Mutating a minibinder against ribonuclease VapC

The target is ribonuclease VapC from Streptomycetaceae.

Target sequence: MIYLDSCALLKLLVTETESAALRTFLSSHGSEGHATSALAQVEVPRALIRVGAPQQVLDAAADLLDRVLRVRLSDPVLRAASRFPTRHPRTLDAIHLASAEHLEHALTAFVTYDKRLAEAADERDLPVTAPGWVPGAEPGGSPA

Starting binder sequence: QEFRETLTPERAEELLEKALESNDSPSWASQLRFAAEILEKGGSVTVYRSVDGDKIEPLSIEIDVQ

Computed backbone of the complex, before any changes:
């Protein structure tokens, strides 16, 4: 299973610098299912609305989220997210980390372009990757 | 129209077999395989489907971990 956070999902919906590399990575792992948090059902459309994305892109986001396995914010996920011992991750990032950790051995990649989330995931020994990200370049990241 | 189906382990295996036979969505089969593992551990799996005329399609999959 390849876990994608909301910024990675957004790169599949809006062409950014890393979008081509991300699509190539996913196609080269084409037998693997994609997963995210149910939180992405809020984060993705909220980000698109903030940048004035047209309805066609919002509809594409709904279709994309339907093809991705979603981990619900169940009590075990919320407890794990609340109990990370470091000052990072922040609340939403902690939910993504906890969701990805519940994939356990099925997790083969944790895709994020958010530097703080990537560092927190690496500290948790998750298989972090950011296809097409170039060190020293500003992460294109989540829409603000 | 959208319908919810909470999967039993038997229903998840049935859906997985159909996905593997079609070979048109290896990613879907991978998701169903993981969903079956969640059910084995006592979690729950919900599939949302849409009905459009006589056609019923899998729309989305959600898991609750135990």
């Amino acid at each position: 299973m390849i876990y994608l956070d909301s910024c990675a999902l957004l790169k599949l919906l809006v062409t950014e610098t890393e979008s081509a590399a991300l699509r190539t990575f996913l196609s080269s792992h084409g037998s693997e299912g994609h997963a995210t948090s149910a939180l992405a059902q809020v984060e993705v459309p909220r980000a698109l609305i903030r940048v004035g994305a047209p309805q066609q892109v919002l509809d594409a986001a709904a279709d994309l989220l339907d093809r991705v396995l979603r981990v619900r914010l169940s009590d075990p996920v919320l407890r794990a997210a609340s109990r990370f011992p470091t000052r990072h991750p922040r609340t939403l990032d902690a939910i993504h980390l906890a969701s990805a950790e519940h994939l356990e051995h099925a997790l083969t990649a944790f895709v994020t372009y958010d530097k703080r989330l990537a560092e927190a995931a690496d500290e948790r020994d998750l298989p972090v990757t950011a296809p097409g990200w170039v060190p020293g370049a500003e992460p294109g990241g989540s829409p603000a | 129209q959208e319908f919810r189906e909470t999967l039993t382990p038997e229903r998840a295996e049935e859906l997985l077999e159909k996905a593997l036979e079609s070979n048109d969505s290896p990613s879907w089969a991978s998701q169903l395989r993981f969903a079956a593992e969640i059910l084995e551990k006592g979690g729950s799996v919900t599939v949302y489907r849409s009905v459009d005329g006589d056609k019923i399609e899998p729309l989305s999959i959600e898991i609750d971990v135990q």

All structures and binding outcomes below come from a model, and none has been measured.

Round 1. The starting binder is the parent, the design to beat. What does the mutation Q31->H do in its second helix?

Prediction: It ranks about the same, so the parent stays. Binder Q31 rests against target M1 and L69 and hydrogen-bonds to the backbone of target R67. Histidine keeps the first two contacts, adds target G33 and V68, and bonds to the target's H34 backbone instead. The exchange appears to be an even one.

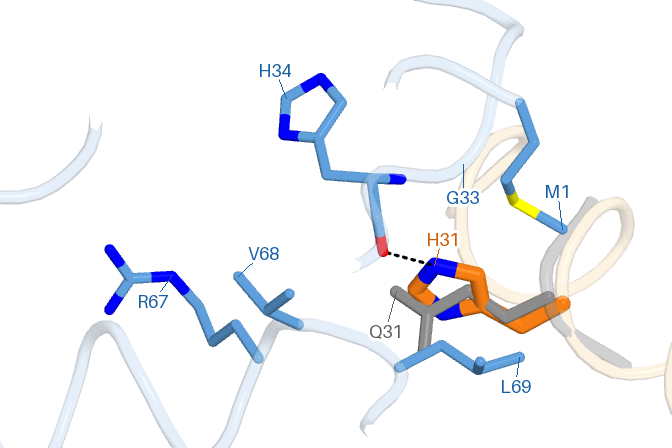
Q31->H near target M1, G33, H34, R67, V68 and L69, with the old side chain gray, the new one orange and target residues blue. In every panel, a dashed line is a polar contact in that particular model; only those that persist from model to model count as bonds in the text.

Round 2. How does I63->T, in the binder's third strand, compare with the parent?

Prediction: Computed binding goes down, and the mutation is dropped. Isoleucine lies against target L69 and V71 while its backbone hydrogen-bonds to that of target R70 and R72, as neighboring strands do in a sheet. Threonine retains only the L69 contact. A smaller, more polar side chain probably covers this hydrophobic patch too poorly to hold the strands together here.

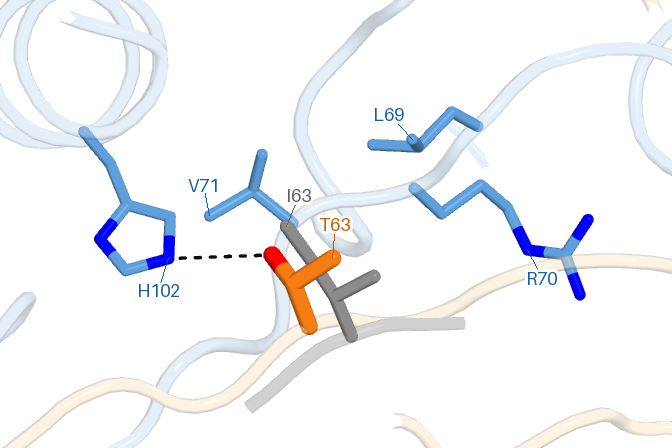
I63->T beside target L69, R70, V71 and H102.

Round 3. What happens with I61->Y/V65->Y, in the third strand and the loop after it?

Prediction: The pair ranks far worse, and the model cannot place the binder reliably. In the parent, which is kept, binder I61 touches target L69 and pairs its backbone with target R70, while binder V65 sits against target P76 and H102. Tyrosine may be too bulky for either site, but the two effects cannot be separated.

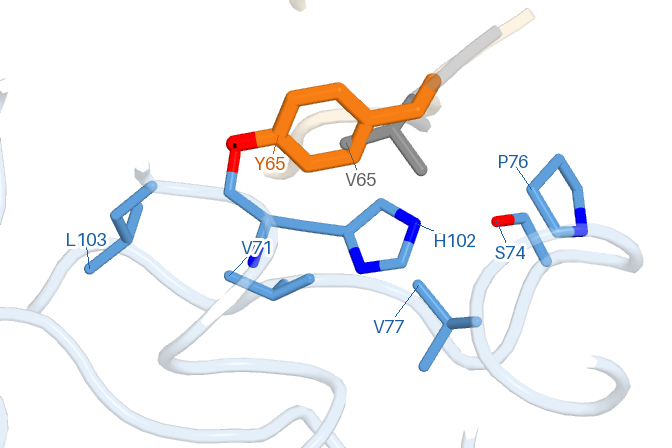
V65->Y with target V71, S74, P76, V77, H102 and L103.

Round 4. What is the effect of K41->R in the binder's second helix?

Prediction: This design comes out ahead and becomes the parent. Lysine forms a salt bridge with target E104. Arginine preserves the bridge, lies against that glutamate and adds a hydrogen bond to the backbone of target H102. Binder F34 also picks up target M1 and L69. Arginine's broad guanidinium group can engage several acceptors at once, which plausibly explains the gain.

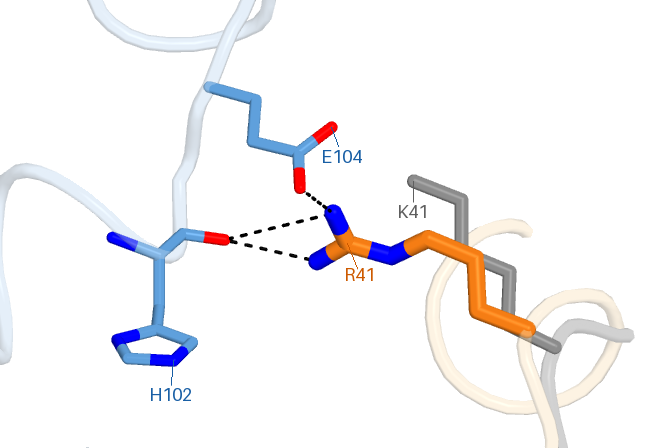
K41->R next to target H102 and E104.

Round 5. Where does P26->L, early in the same helix, leave the design?

Prediction: It finishes about level with the parent and is not adopted. Proline and leucine both touch just target S31. A larger hydrophobic group seems to find nothing more to cover at this polar loop residue.

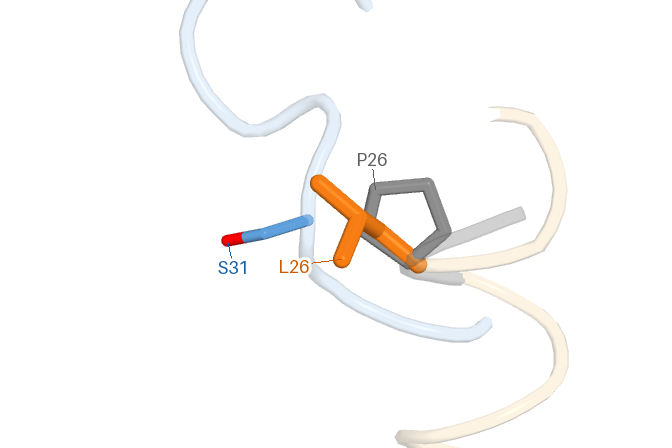
P26->L beside target S31.

Round 6. What follows from adding a hydroxyl to the second helix with F34->Y?

Prediction: The variant ranks worse, so phenylalanine stays. Binder F34 sits among target M1, L69, L103 and A106. Tyrosine keeps L103 and A106 and gains a hydrogen bond to the target's H102 backbone, but loses M1 and L69. The likely lesson is that a new hydrogen bond need not repay a poorer fit in a hydrophobic pocket.

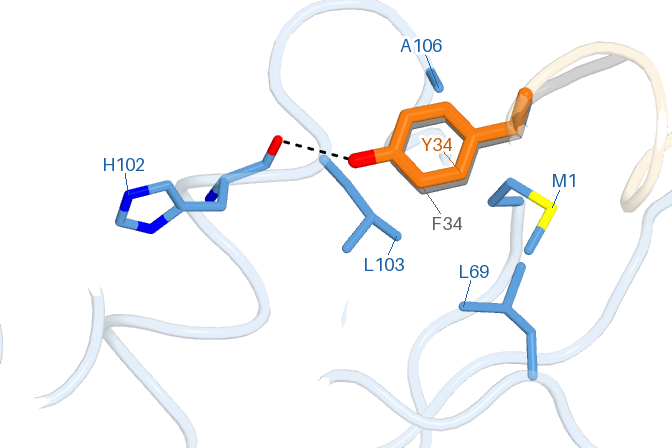
F34->Y among target M1, L69, H102, L103 and A106.

Round 7. How does E62->L/V65->A fare in the third strand and adjoining loop?

Prediction: It comes out behind and is set aside. Binder E62 forms salt bridges with target R70 and R72, whereas leucine can only lie against them. Alanine at binder position 65 keeps the backbone hydrogen bond to target S74 and the contact with target H102, but no longer reaches target P76. Lost charge pairing, lost hydrophobic contact or both could be responsible.

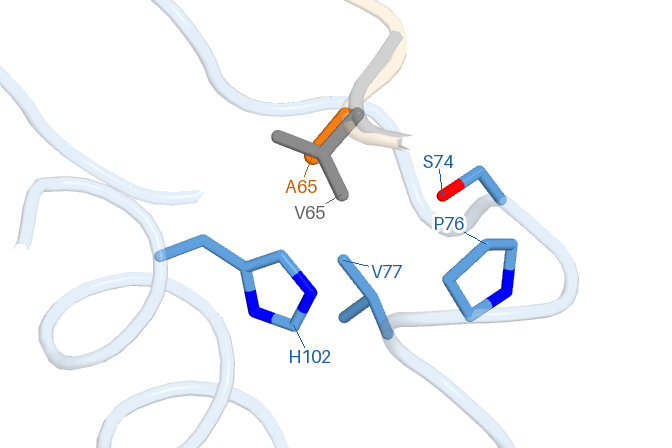
V65->A near target S74, P76, V77 and H102.

Round 8. What does Q31->I do in the second helix?

Prediction: Computed binding falls, and the parent is retained. Isoleucine touches target M1, G33 and L69 but cannot make glutamine's hydrogen bond to the target's R67 backbone. Binder F34 loses target M1 and L69, and binder R41 loses its bond to target H102, although binder E37 gains one to target H105. Isoleucine branches close to the backbone, which may make it an awkward fit in this helix.

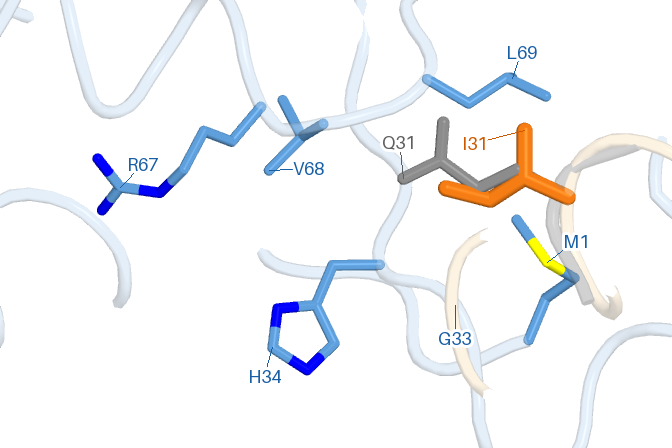
Q31->I with target M1, G33, H34, R67, V68 and L69.

Round 9. How does Q31->H/R41->F compare with the parent?

Prediction: The combination ranks worse and is discarded. Binder H31 makes the same contacts as in round 1. Binder F41 has no lasting contact with the target, so arginine's salt bridge to target E104 and hydrogen bond to target H102 are gone. Because Q31->H was neutral in the starting design, the loss of arginine is the likelier cause.

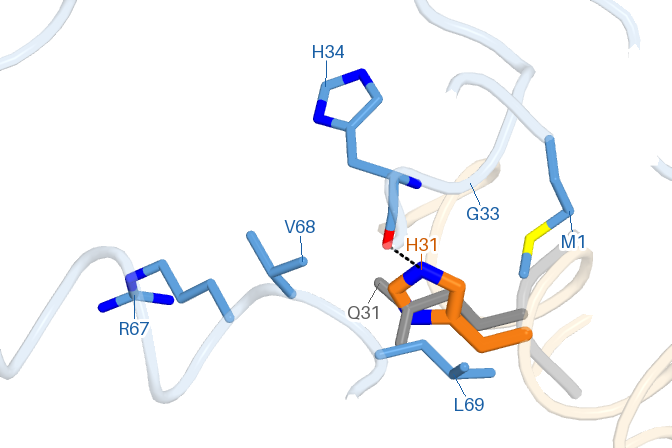
Q31->H with target M1, G33, H34, R67, V68 and L69.

Round 10. What comes of I63->L/D64->V in the third strand?

Prediction: Computed binding drops sharply, no trustworthy complex emerges, and the parent stands. Binder I63 normally meets target L69 and V71, and binder D64 forms a salt bridge with target R72. Valine removes that charge, while leucine has a different shape from isoleucine and a weaker preference for strands. Either could disturb the strand pairing, and this round cannot tell them apart.

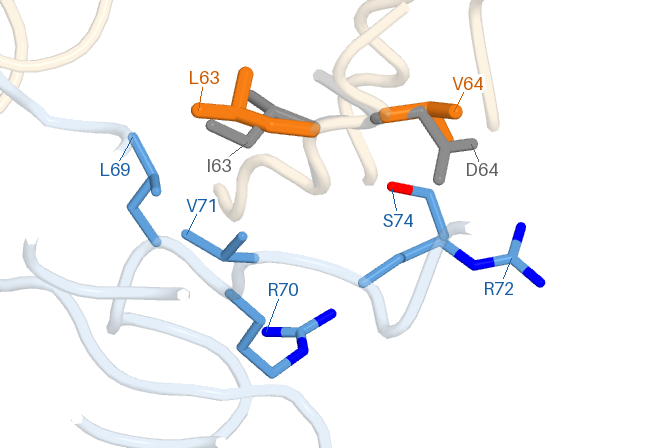
I63->L/D64->V along target L69, R70, V71, R72 and S74.

Round 11. What about Q31->M?

Prediction: The ranking hardly moves, and glutamine stays. Like isoleucine, methionine touches target M1, G33 and L69, gives up the hydrogen bond to target R67, and leaves binder F34 without target M1 and L69. Those losses therefore do not by themselves explain round 8. Shape fits the results better, since glutamine, histidine and methionine all lack isoleucine's branch at the beta carbon.

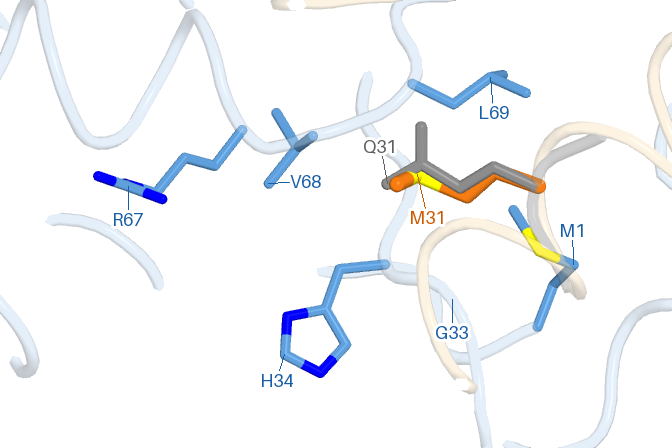
Q31->M among target M1, G33, H34, R67, V68 and L69.

Round 12. What is the result of L59->D/I61->V in the third strand?

Prediction: This pair falls far behind and is not kept. Aspartate, like leucine, only grazes target D66 and R67, and valine preserves isoleucine's contact with target L69 and backbone bond to target R70. Elsewhere, binder Q31 loses target M1 and binder F34 loses target L69. These modest shifts do not readily explain so large a drop. Repulsion between binder D59 and target D66 may contribute, as may valine's smaller size.

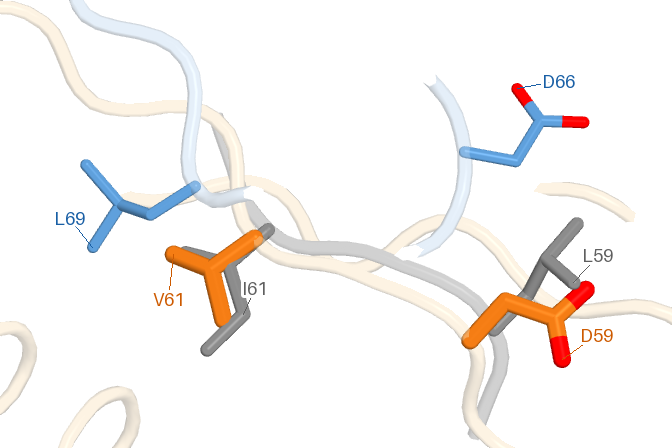
L59->D/I61->V beside target D66 and L69.

Round 13. What does D64->A do on its own?

Prediction: It ranks about even with the parent, which carries on. Alanine still touches target R72 but cannot form aspartate's salt bridge. That bridge appears dispensable, perhaps because binder E62 pairs with the same arginine. Binder R41 also loses its hydrogen bond to target H102 at no evident net cost. In hindsight, losing the D64 charge is unlikely to be the whole explanation for round 10.

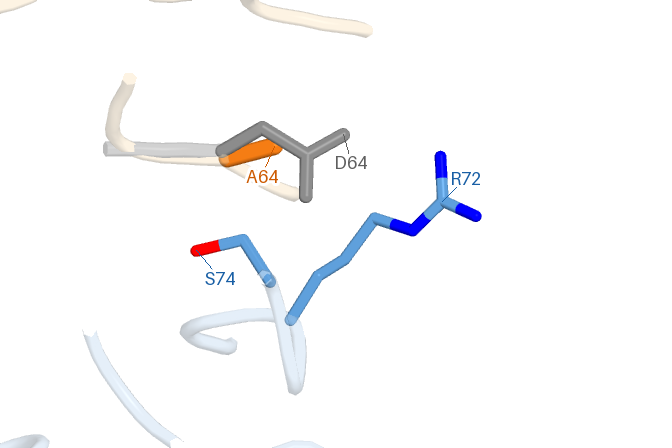
D64->A near target R72 and S74.

Round 14. How does the design respond to R41->P in the second helix?

Prediction: It ranks far worse, with no dependable binding arrangement, so arginine remains. Proline cannot reproduce the salt bridge to target E104 or the side-chain hydrogen bond to target H102. It also lacks the backbone NH that a helix needs, so it may distort the binder as well.

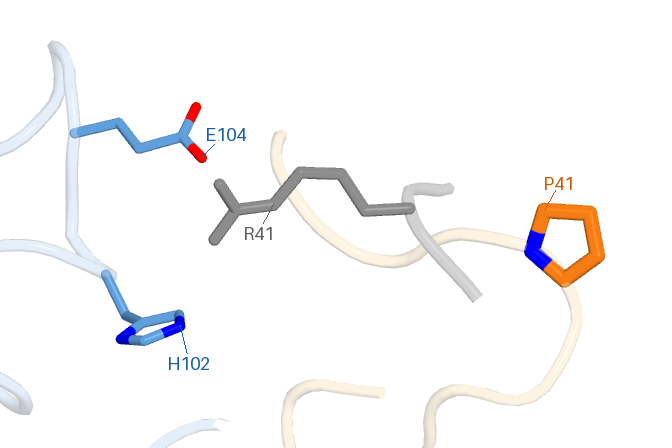
R41->P laid onto the parent's pose, beside target H102 and E104.

Round 15. What happens with S27->A/L59->R, in the second helix and third strand?

Prediction: Computed binding goes up, and this becomes the parent. Serine and alanine at binder position 27 both merely skim the target loop from G30 to E32 and on to G33. Binder R59, unlike leucine, lies against target D66 and forms salt bridges with target D63 and D66. Binder Q31 adds contacts with target G33 and H34, and binder E37 bonds to target H105. Charge pairing is the most evident explanation and would fit round 12, but neither mutation was tested alone.

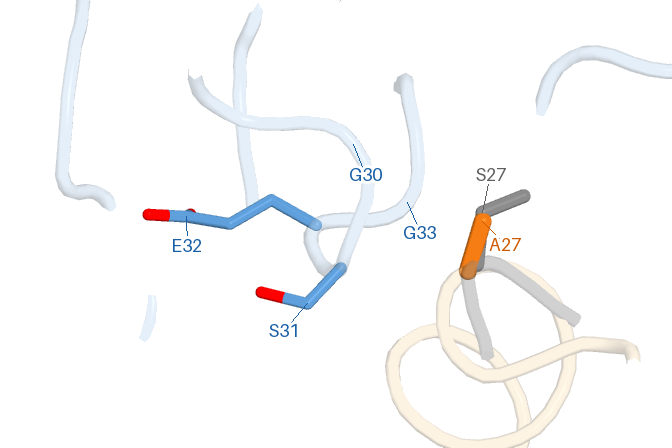
S27->A beside target G30, S31, E32 and G33.

Round 16. How does F34->V/I61->L, in the second helix and third strand, turn out?

Prediction: It comes out far behind, the model settles on no convincing placement, and both mutations are dropped. In the parent, binder F34 covers target L69, L103 and A106, and binder I61 also meets target L69. Shrinking one side chain while reshaping the other probably undermines their shared hydrophobic core, though each one's part is unknown.

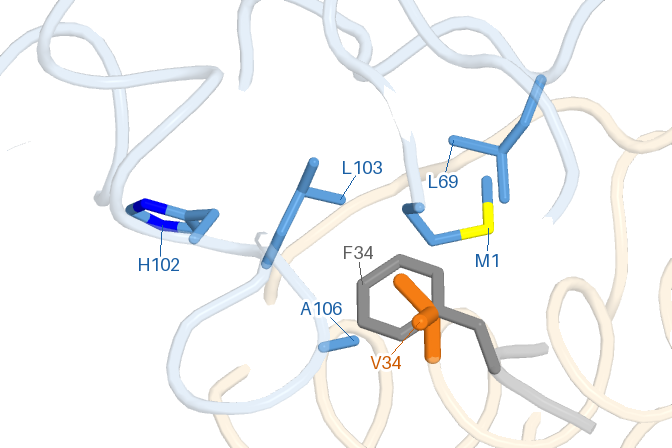
F34->V with target M1, L69, H102, L103 and A106.

Round 17. What do the charge reversals E17->R/E37->R do in the first and second helices?

Prediction: Computed binding is essentially unchanged, so the parent is kept. Binder position 17 makes no persistent target contact with either side chain. Binder E37 hydrogen-bonds to target H105, and arginine there finds no regular partner. That bond seems to matter little, and extra positive charge brings no apparent benefit without an acid to pair with.

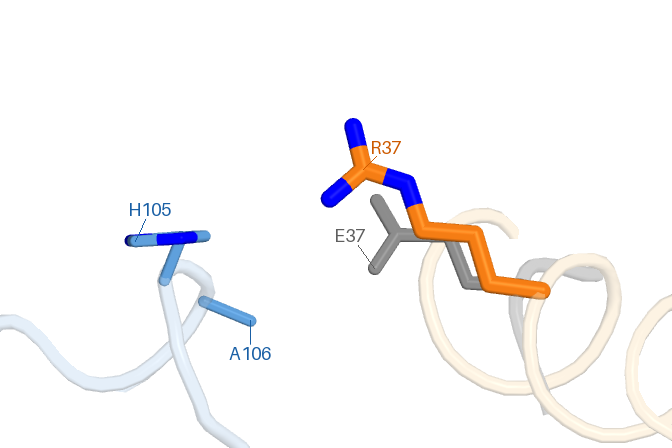
E37->R near target H105 and A106.

Round 18. What is the outcome of S30->A/D64->A, in the second helix and third strand?

Prediction: The pair ranks worse and is not taken forward. Binder S30 rests against target E32 and hydrogen-bonds to the backbone of target G33, whereas alanine only brushes that loop. Binder Q31 and F34 lose some contacts too, and binder A64 again lacks the salt bridge to target R72. Since D64->A was neutral in an earlier parent, the missing serine hydroxyl is the stronger suspect.

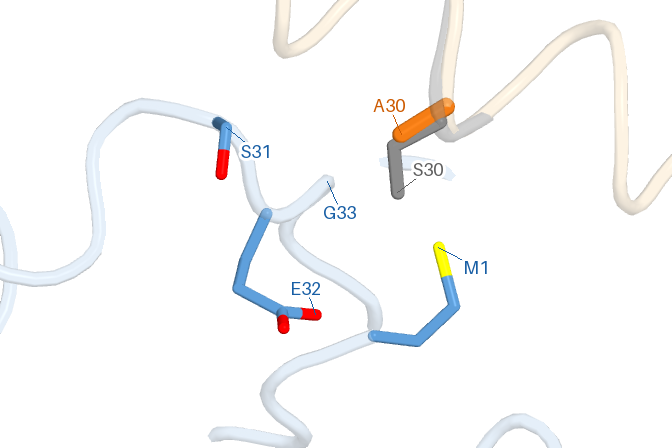
S30->A with target M1, S31, E32 and G33.

The best design overall is the parent from round 15, which carries S27->A/K41->R/L59->R. It ranks far better than the starting binder, and the model is confident of its interface.

Final binder sequence: QEFRETLTPERAEELLEKALESNDSPAWASQLRFAAEILERGGSVTVYRSVDGDKIEPRSIEIDVQ

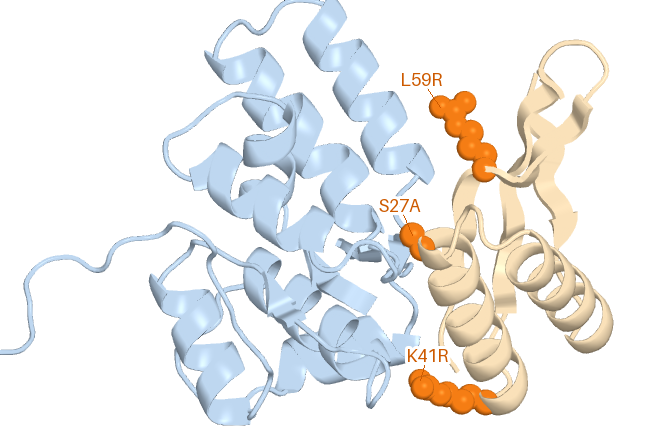
The final complex, with the target pale blue, the binder pale orange and the side chains that differ from the start as orange spheres.

What does this target want from a binder? The predictions favor a strand that pairs with the target backbone at R70 and R72, and a helix that helps it cover the hydrophobic patch of target L69, V71, L103 and A106. Binder F34 and I63 have the most direct support, since a more polar replacement for either lowers computed binding. Binder I61 and V65 also seem worth keeping, although they were changed only in pairs.

Around that core, the predictions favor arginine at binder position 41, facing target E104, and probably at 59, facing target D63 and D66. They also lean toward binder E62 opposite target R70 and R72, and binder S30 for its bond to the target's G33 backbone. Binder position 31 accepts glutamine, histidine or methionine, while positions 17, 26, 37 and 64 tolerated changes without gaining from them.

The predictions argue against proline at binder position 41, isoleucine at 31, and tyrosine at 34. On the weaker evidence of paired mutations, they also discourage an acid at binder position 59 and resizing or reshaping the hydrophobic side chains that meet target L69, V71 and P76.